How does an antibody grip a surface that mixes acidic and basic side chains with an exposed aromatic ring? Each charged group it covers gives up water and needs something in return. That is the problem posed by this Cro/C1-type helix-turn-helix DNA-binding domain-containing protein from Phyllobacterium sp. YR620.

The target sequence: MPVKLKETKDRRVSTLYLQSWLKHRGMTSAELASRIEASTSVISKLLNGKQRYNQDLLERIAFVLDCDIPALFRDPDKPSANELIDRMSPDDRDRSMKILQTMVPKKTG

The starting antibody Fv: VH: EVKLQESGGGLVQPGGSLKLSCATSGFTFRRYRMYWVRQTPEKRLEWVAYIFESGGSQYYPDTVKGRFTISRDNAKNTLYLQMSRLKSEDTAMYYCARYERFGALAYWGQGTTVTVSS VL: DIVLTQSPSSLSASLGDTITITCHASQNLGYYVSWYQQKPGNIPKLLIYKASTLYTGVPSRFSGSGSGTGFTLTISSLQPEDIATYYCQQTFTVRLTFGGGTKLEIK

Structure prediction before any mutation:
């Protein structure tokens, strides 16, 4: 039998940071739905803990949010950037750092 | 240095099968999503397969779904495309390409030619 | 499926000219369009991603603009090495569809 509602809700709530990722990327749930080719109802249910996710759905979400699947289960505002960078090749590390620096605001004022 | 090298192309009759390989080096292959993209004799580009880092999810356009299978061996740093029930429309140069952020394909192999003709 | 319509399909221009190539999408893509250059006999090379961001090493005479359904690649100060076919590509979904290409020739 598939996972029971309470177990699925508890598991998803404790591990999936989808709403935080949408805010982090400045993306609406409607945009996410369109890009992963799912209904807005699917995204709404994921956000409210009313729908199970599978590997395919998580992969499409991770693609659109420009992160890997494990990152979806961590707070995007508290990522271990050193952990991600340490797993990259030297060339990819340098390129990724250059890109990330252009995306980060240098100051507030 | 990132290197991608396709092999396994050739001449095949309609209905035949072929398996393409893409040997990779110069990067941590298991951490990258990969595409197969083909270029027709009319010079049109089209994606034909996509595979996630773990090999878990694969996507195909309707034109090849059910006939083509993308796979990867992360221990051997090699990407594969199994093609079955080949049609003349599948005649093309086949490239493997590494996915970059925002869907950009910055690294392409040199390609391998598949010709399907009776 | 997301359809990208490039125009023109071919063009001929003089050295030093500024030319534009357009890419029209069948749906709103936000900024998720890339542009590629393919010189004769060569593999495609990435020029621009996110509609307007130049890829590393691409000359500044190349620029991209647009959002939503309309996107433009502009090449200023046309050089002999710019003889190529140019492709737009949507990166909105995993289904990375390409435009039909624009063949550029230099008079």
């Amino acid at each position: 039998m598939p996972v029971k509602l309470k177990e699925t809700k508890d598991r998803r709530v404790s591990t999936l940071y989808l709403q935080s990722w949408l805010k982090h990327r400045g993306m609406t749930s409607a945009e996410l739905a369109s890009r992963i080719e799912a209904s807005t109802s699917v995204i709404s249910k994921l956000l409210n803990g009313k729908q199970r996710y599978n590997q395919d759905l998580l992969e499409r979400i991770a693609f659109v949010l420009d992160c890997d699947i494990p990152a979806l289960f961590r707070d995007p505002d508290k990522p271990s950037a050193n952990e991600l960078i340490d797993r990259m090749s030297p060339d990819d590390r340098d390129r990724s750092m250059k890109i990330l620096q252009t995306m980060v605001p240098k100051k507030t004022g | 240095e990132v290197k991608l090298q396709e092999s396994g192309g050739g001449l095949v009759q309609p209905g035949g099968s072929l398996k393409l390989s893409c040997a990779t080096s110069g990067f941590t292959f298991r951490r990258y999503r990969m595409y197969w993209v083909r270029q027709t004799p009319e010079k049109r580009l089209e994606w034909v397969a996509y595979i996630f880092e773990s090999g878990g999810s694969q996507y195909y356009p309707d034109t090849v779904k059910g006939r083509f299978t993308i796979s990867r061996d992360n221990a051997k740093n090699t990407l594969y495309l199994q093609m079955s029930r080949l049609k003349s429309e599948d005649t093309a140069m086949y490239y493997c390409a590494r996915y970059e952020r925002f869907g950009a394909l910055a690294y392409w192999g040199q390609g391998t030619t598949v010709t399907v003709s009776s | 499926d997301i359809v990208l319509t490039q125009s023109p399909s071919s063009l001929s221009a003089s050295l030093g000219d500024t030319i534009t190539i357009t890419c029209h999408a069948s749906q709103n893509l936000g900024y998720y369009v890339s542009w590629y250059q393919q010189k004769p006999g060569n593999i495609p090379k990435l020029l621009i991603y996110k509609a307007s961001t130049l890829y590393t090493g691409v000359p500044s005479r190349f620029s991209g603009s647009g959002s939503g359904t309309g996107f433009t690649l502009t090449i200023s100060s046309l050089q002999p090495e710019d003889i190529a076919t140019y492709y737009c590509q949507q990166t909105f979904t995993v289904r990375l569809t390409f435009g039909g290409g624009t063949k550029l020739e230099i008079k």

All structures here are computed, and each outcome reflects how a model scores the interface, with nothing measured. H: and L: mark the antibody's heavy and light chains, each numbered sequentially, and unprefixed residues are the target's. Each variant is built on the reference, the best design so far.

What does H:G56E/H:Y99T/L:F92Y do? The score is essentially unchanged. L:Tyr92 keeps the phenylalanine's contacts with Ser34 and Arg35 and adds a hydrogen bond to Ser34, while H:Glu56 rests against Gln55. H:Thr99, however, hardly reaches Phe63, which the tyrosine lay against, so the effects may cancel.

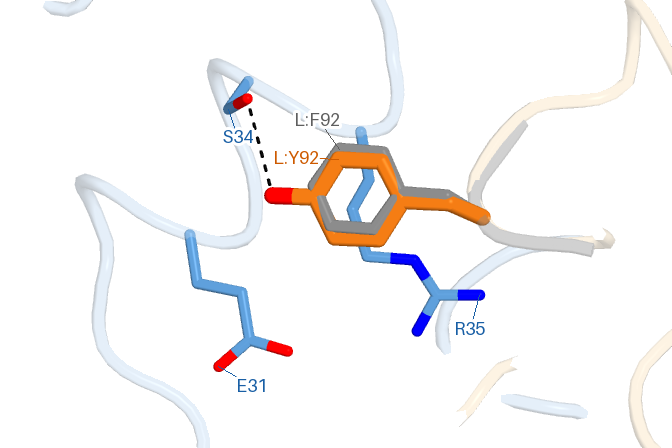
L:F92Y beside Glu31, Ser34 and Arg35, with the old side chain gray, the new one orange and target residues blue. These views use one predicted model apiece and draw its polar contacts as dashes; only those that persist from model to model count as bonds in the text.

How does H:G56M/L:T91G/L:T93D fare? It brings a large predicted loss, with no reliable pose to inspect. L:Thr93 sat against Arg35 and Glu37, so an aspartate might be repelled by the latter, though either other edit could be responsible.

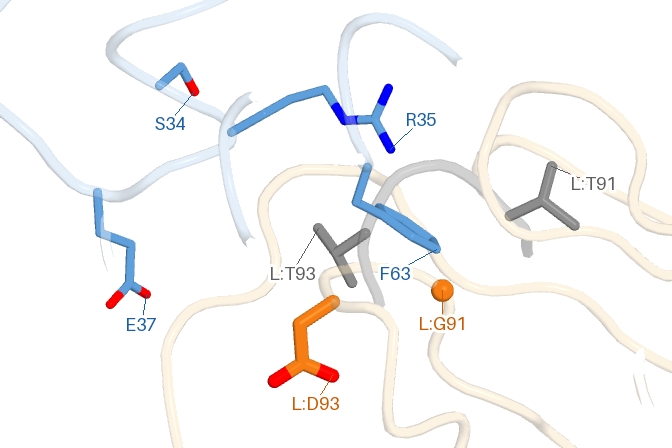
L:T93D and L:T91G with Ser34, Arg35, Glu37 and Phe63.

What about H:F27W/H:T28N/L:Y32R? It is inferior by the score. Neither heavy position holds a steady contact before or after. In CDR-L1, L:Tyr32 hydrogen-bonded to Arg35, whereas L:Arg32 puts positive charge beside it, a cost that a new salt bridge to Asp66 apparently fails to repay.

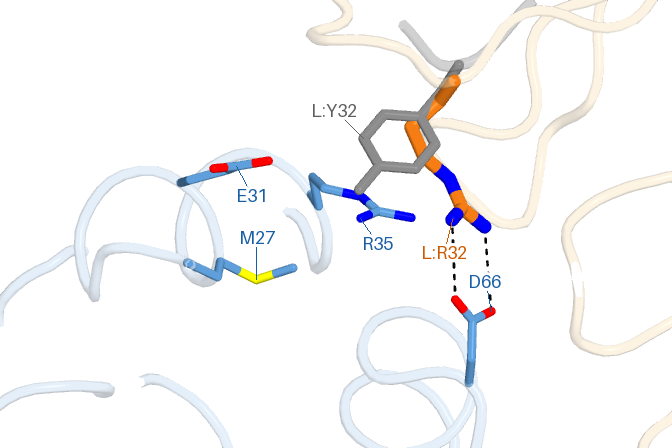
L:Y32R among Met27, Glu31, Arg35 and Asp66.

Where does H:F52M/H:Y99L/H:R101E lead? To a predicted loss. The pose shifts, and H:Met52 lies against Cys67 and Asp68, where the phenylalanine touched Glu59 and Ile69. H:Leu99 only grazes Phe63, H:Glu101 forfeits the arginine's salt bridge to Asp66, and H:Arg33 pairs with Asp66 while releasing the Cys67 backbone.

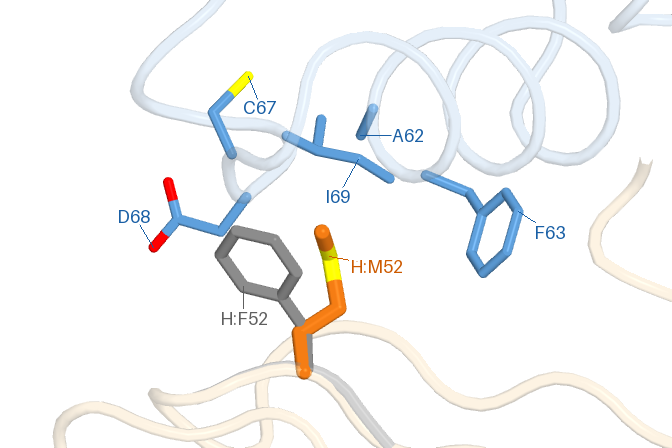
H:F52M near Phe63, Cys67, Asp68 and Ile69, with the old binder laid onto the new pose.

And H:R33F/H:Y50E/H:R101E? This variant is also inferior by the score. In another shifted pose, H:Phe33 still meets Phe63 but cannot donate the arginine's hydrogen bond to the Cys67 backbone. H:Glu50 loses the tyrosine's faint touch on Phe63, and H:Glu101 merely brushes Asp66 and Arg87.

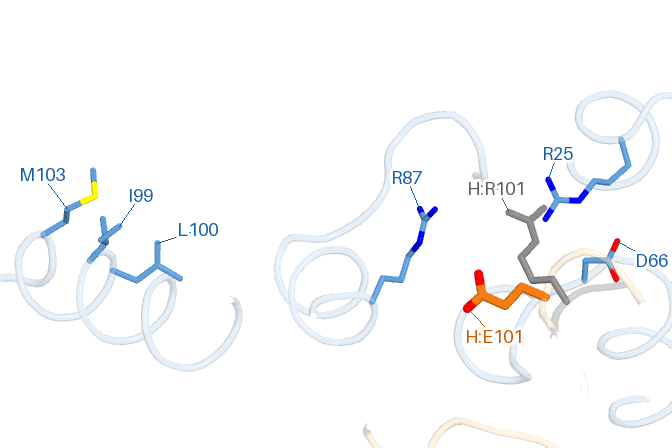
H:R101E with Arg25, Asp66 and Arg87.

What happens with L:F92Y/L:T93I/L:V94I, all in CDR-L3? A predicted gain makes it the new reference. L:Tyr92 again bonds to Ser34, L:Ile93 keeps the threonine's contacts with Arg35 and Glu37, and L:Ile94 reaches Arg60 as well as Phe63. Charged side chains have greasy stems, which isoleucine may cover well, but no single edit can take the credit.

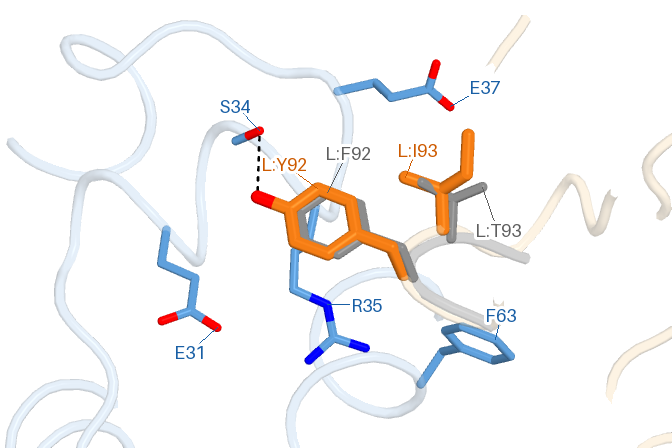
L:F92Y and L:T93I alongside Ser34, Arg35, Glu37 and Phe63.

How does H:R31V/H:G103F/L:I94P compare? The model predicts a loss. H:Phe103 finds new contacts from Met88 to Pro90, but H:Val31 gives up a salt bridge to Asp86. L:Pro94 keeps Phe63 without reaching Arg60, and H:Tyr50 slips off Phe63. The added contacts seem not to compensate.

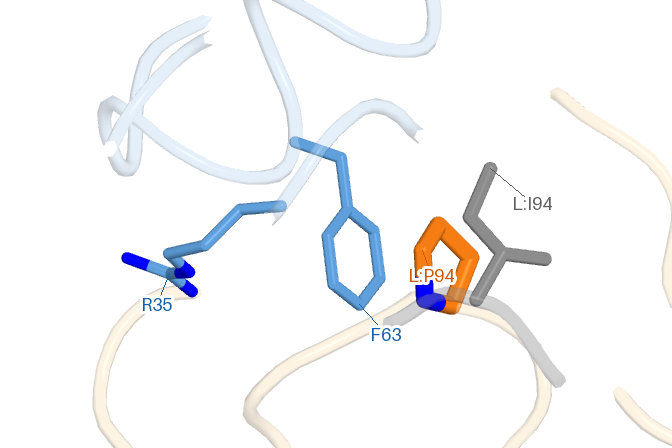
L:I94P near Arg35 and Phe63, with the old binder laid onto the new pose.

What comes of H:R33F/H:F52T/H:Y59F? By the score, it is inferior. H:Thr52 gains a hydrogen bond to Glu59, and H:Phe33 spreads across Glu59, Arg60 and Phe63. Yet the two new phenylalanines drop hydrogen bonds to the Cys67 backbone and Asp56, suggesting that these spots need polar partners.

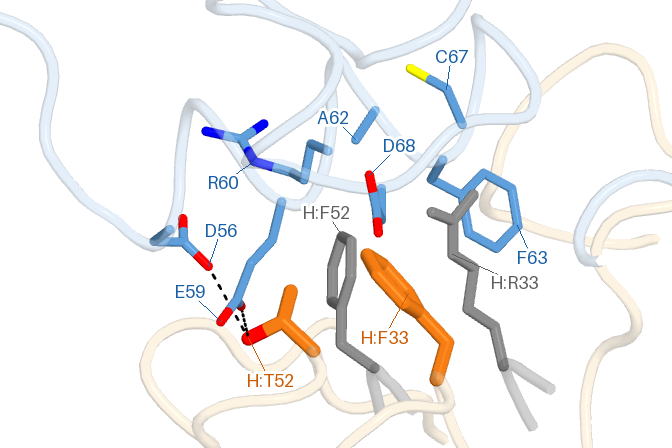
H:R33F and H:F52T with Glu59, Arg60, Phe63 and Cys67.

What is the effect of H:Y50R/L:Y32F/L:Y92A? The predicted loss is large, and the model finds no dependable pose. Three tyrosines go at once: one lay against Phe63, and the others hydrogen-bonded to Arg35 and Ser34. Their separate costs are unknown.

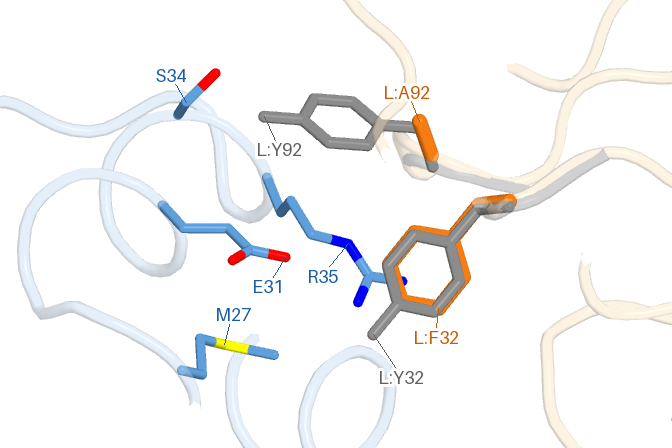
L:Y92A and L:Y32F near Glu31, Ser34 and Arg35, with the variant laid onto the earlier design's pose.

Does H:Y35I/H:Y50V/H:S57H change things? The score barely moves, so the reference stays. The smaller H:Ile35 and H:Val50 retreat from Phe63, and H:His57 trades the serine's hydrogen bonds to Asp56 and Glu59 for contact with Ile69. H:Phe52 now meets Phe63 and H:Arg33 gains bonds to the target backbone, perhaps making up the difference.

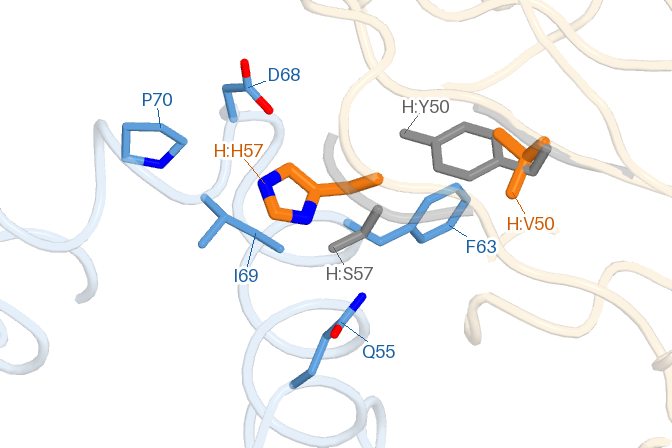
H:S57H and H:Y50V with Gln55, Phe63 and Ile69, the old binder laid onto the new pose.

What follows from H:Y59F/L:I94V/L:R95K? These conservative edits give a predicted loss. L:Lys95 preserves the salt bridge to Glu37, but L:Val94 falls short of Arg60 and H:Phe59 lacks the hydroxyl that bonded to Asp56. H:Ser57 lets go of Asp56 too. A hydroxyl and a methyl group may well matter here.

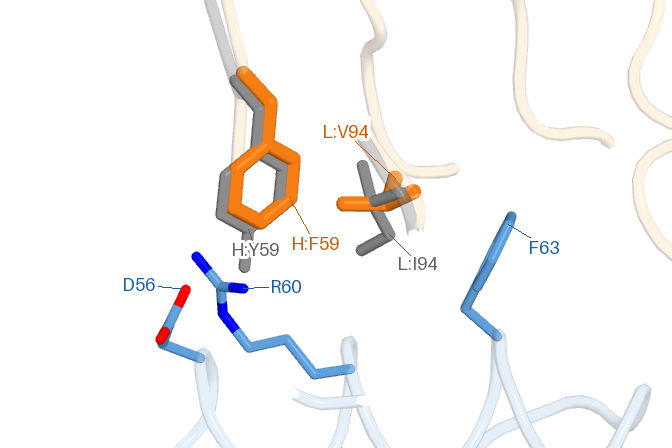
H:Y59F and L:I94V beside Asp56, Arg60 and Phe63.

How does the model judge H:F52N/H:S57T/H:R101E? It is superior by the score and becomes the reference. H:Asn52 hydrogen-bonds to Glu59, which the phenylalanine only touched, and H:Arg33 and H:Tyr50 join in with a salt bridge and a hydrogen bond. H:Thr57 exchanges the serine's bonds to Asp56 and Glu59 for one to Gln55.

Surrounding the Glu59 carboxylate with donors is a plausible explanation. H:Glu101 leaves Cys67 and scarcely meets Asp66. Having appeared in both losses and a gain, it has no clear effect of its own.

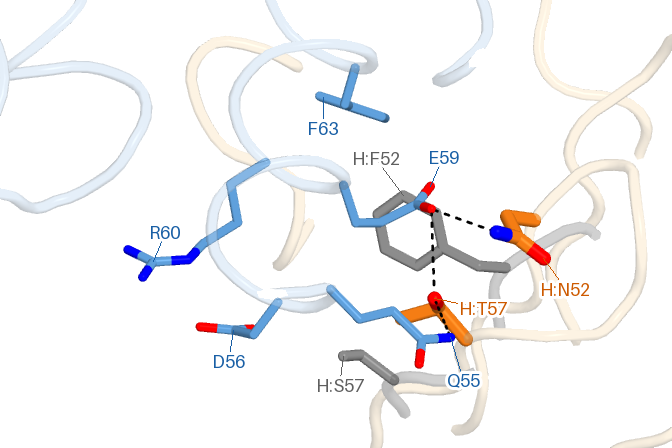
H:S57T and H:F52N around Gln55, Asp56 and Glu59.

What does H:Y99H/L:Y92D/L:I93N bring? A predicted loss. H:His99 stays on Phe63, and L:Asp92 forms a salt bridge with Arg35 but abandons the tyrosine's packing and its bond to Ser34. L:Asn93 hardly touches Arg35 or Glu37, and L:Arg95 loses its Glu37 salt bridge. Matching a charge seems a poor substitute for covering this patch.

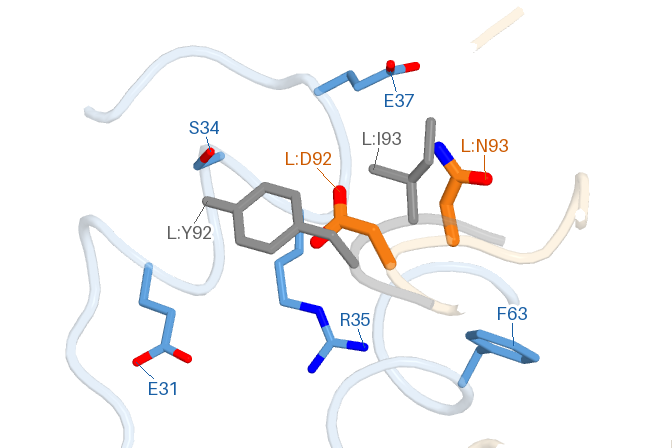
L:Y92D and L:I93N with Ser34, Arg35 and Glu37.

Where does H:R33Q/H:Y99I/L:Y32D land? Far below the reference by the score, with no trustworthy pose. It replaces the arginine linking Glu59, Phe63 and Cys67, along with tyrosines on Phe63 and Arg35. Disturbing so many contacts together may be too much.

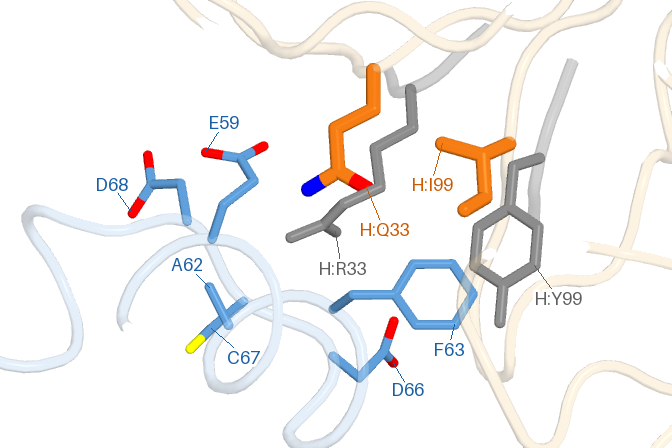
H:R33Q and H:Y99I near Glu59, Phe63 and Cys67.

What about H:E53Q/L:V33L/L:T91S? The variant is superior by the score and takes over as the reference. H:Glu53 held a negative charge near Glu59, whereas neutral H:Gln53 rests against Asp68. L:Ser91 keeps the backbone hydrogen bond to Arg35, and L:33 has no steady contact either way. Relief of repulsion is the likeliest reason, though it is not tested alone.

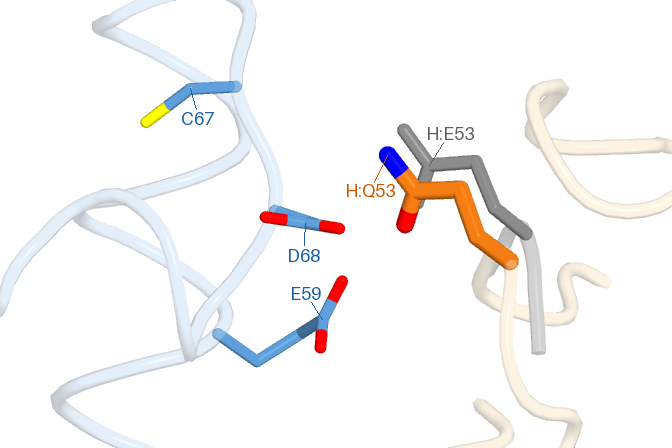
H:E53Q beside Glu59, Cys67 and Asp68.

How does H:A106G/L:Y55H/L:L96V perform? It is about level with the reference and is not kept. None of these positions has a steady target contact before or after, which fits the flat result.

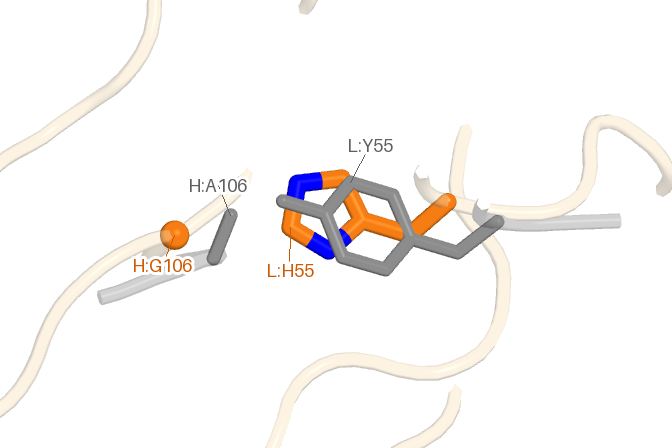
H:A106G and L:Y55H, with no target residue close enough to draw.

And what of H:R30S/L:Y31N/L:L96V? The model sees no real difference, and the reference stands. The light edits lie off the interface. H:Ser30 loses a salt bridge to Asp86 while H:Arg31 gains contact with Arg87, so that bridge looks dispensable.

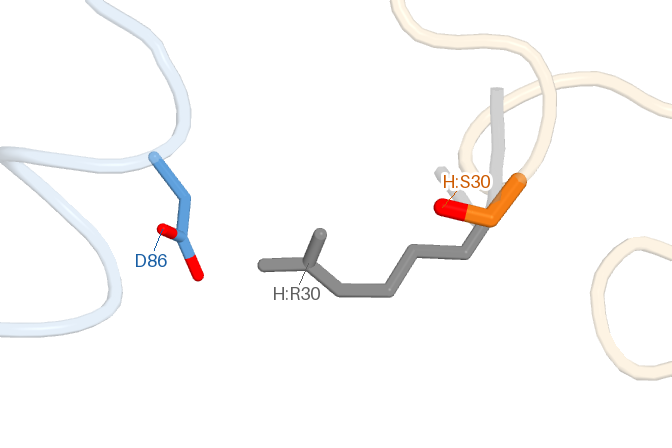
H:R30S near Asp86.

The best design overall carries H:F52N/H:E53Q/H:S57T/H:R101E and L:V33L/L:T91S/L:F92Y/L:T93I/L:V94I. It is far superior to the start by the score, and its interface is confidently predicted.

Its sequence: VH: EVKLQESGGGLVQPGGSLKLSCATSGFTFRRYRMYWVRQTPEKRLEWVAYINQSGGTQYYPDTVKGRFTISRDNAKNTLYLQMSRLKSEDTAMYYCARYEEFGALAYWGQGTTVTVSS VL: DIVLTQSPSSLSASLGDTITITCHASQNLGYYLSWYQQKPGNIPKLLIYKASTLYTGVPSRFSGSGSGTGFTLTISSLQPEDIATYYCQQSYIIRLTFGGGTKLEIK

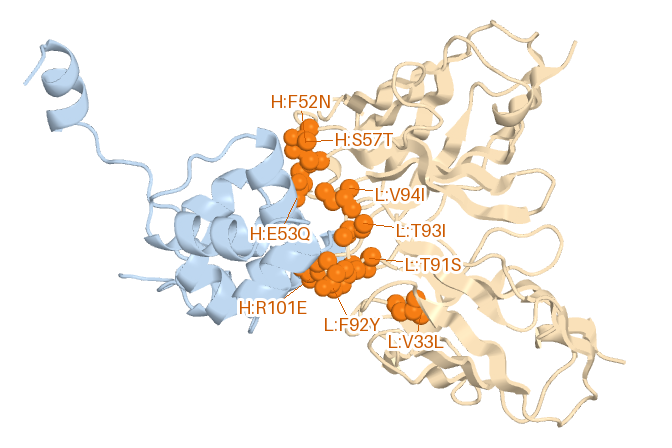
The final complex, with the target pale blue, the binder pale orange and side chains that differ from the start as orange spheres.

So what does this target want? On the heavy side, the predictions favor hydrogen-bond donors around Gln55, Asp56 and Glu59: asparagine at H:52, threonine at H:57 and tyrosines at H:50 and H:59, with neutral glutamine at H:53. Arginine at H:33 ties Glu59 to Phe63 and the nearby backbone, while an aromatic ring at H:99 helps cover Phe63. On the light side, they favor tyrosines at L:32 and L:92 around Ser34 and Arg35, isoleucines at L:93 and L:94 for packing, and a positive charge at L:95 for Glu37.

Because the edits come in groups, these preferences are inferences. The predictions argue against replacing H:Arg33 or L:Tyr32, removing the H:Tyr59 hydroxyl, shrinking L:Ile94, or placing like charges beside Arg35 or Glu59.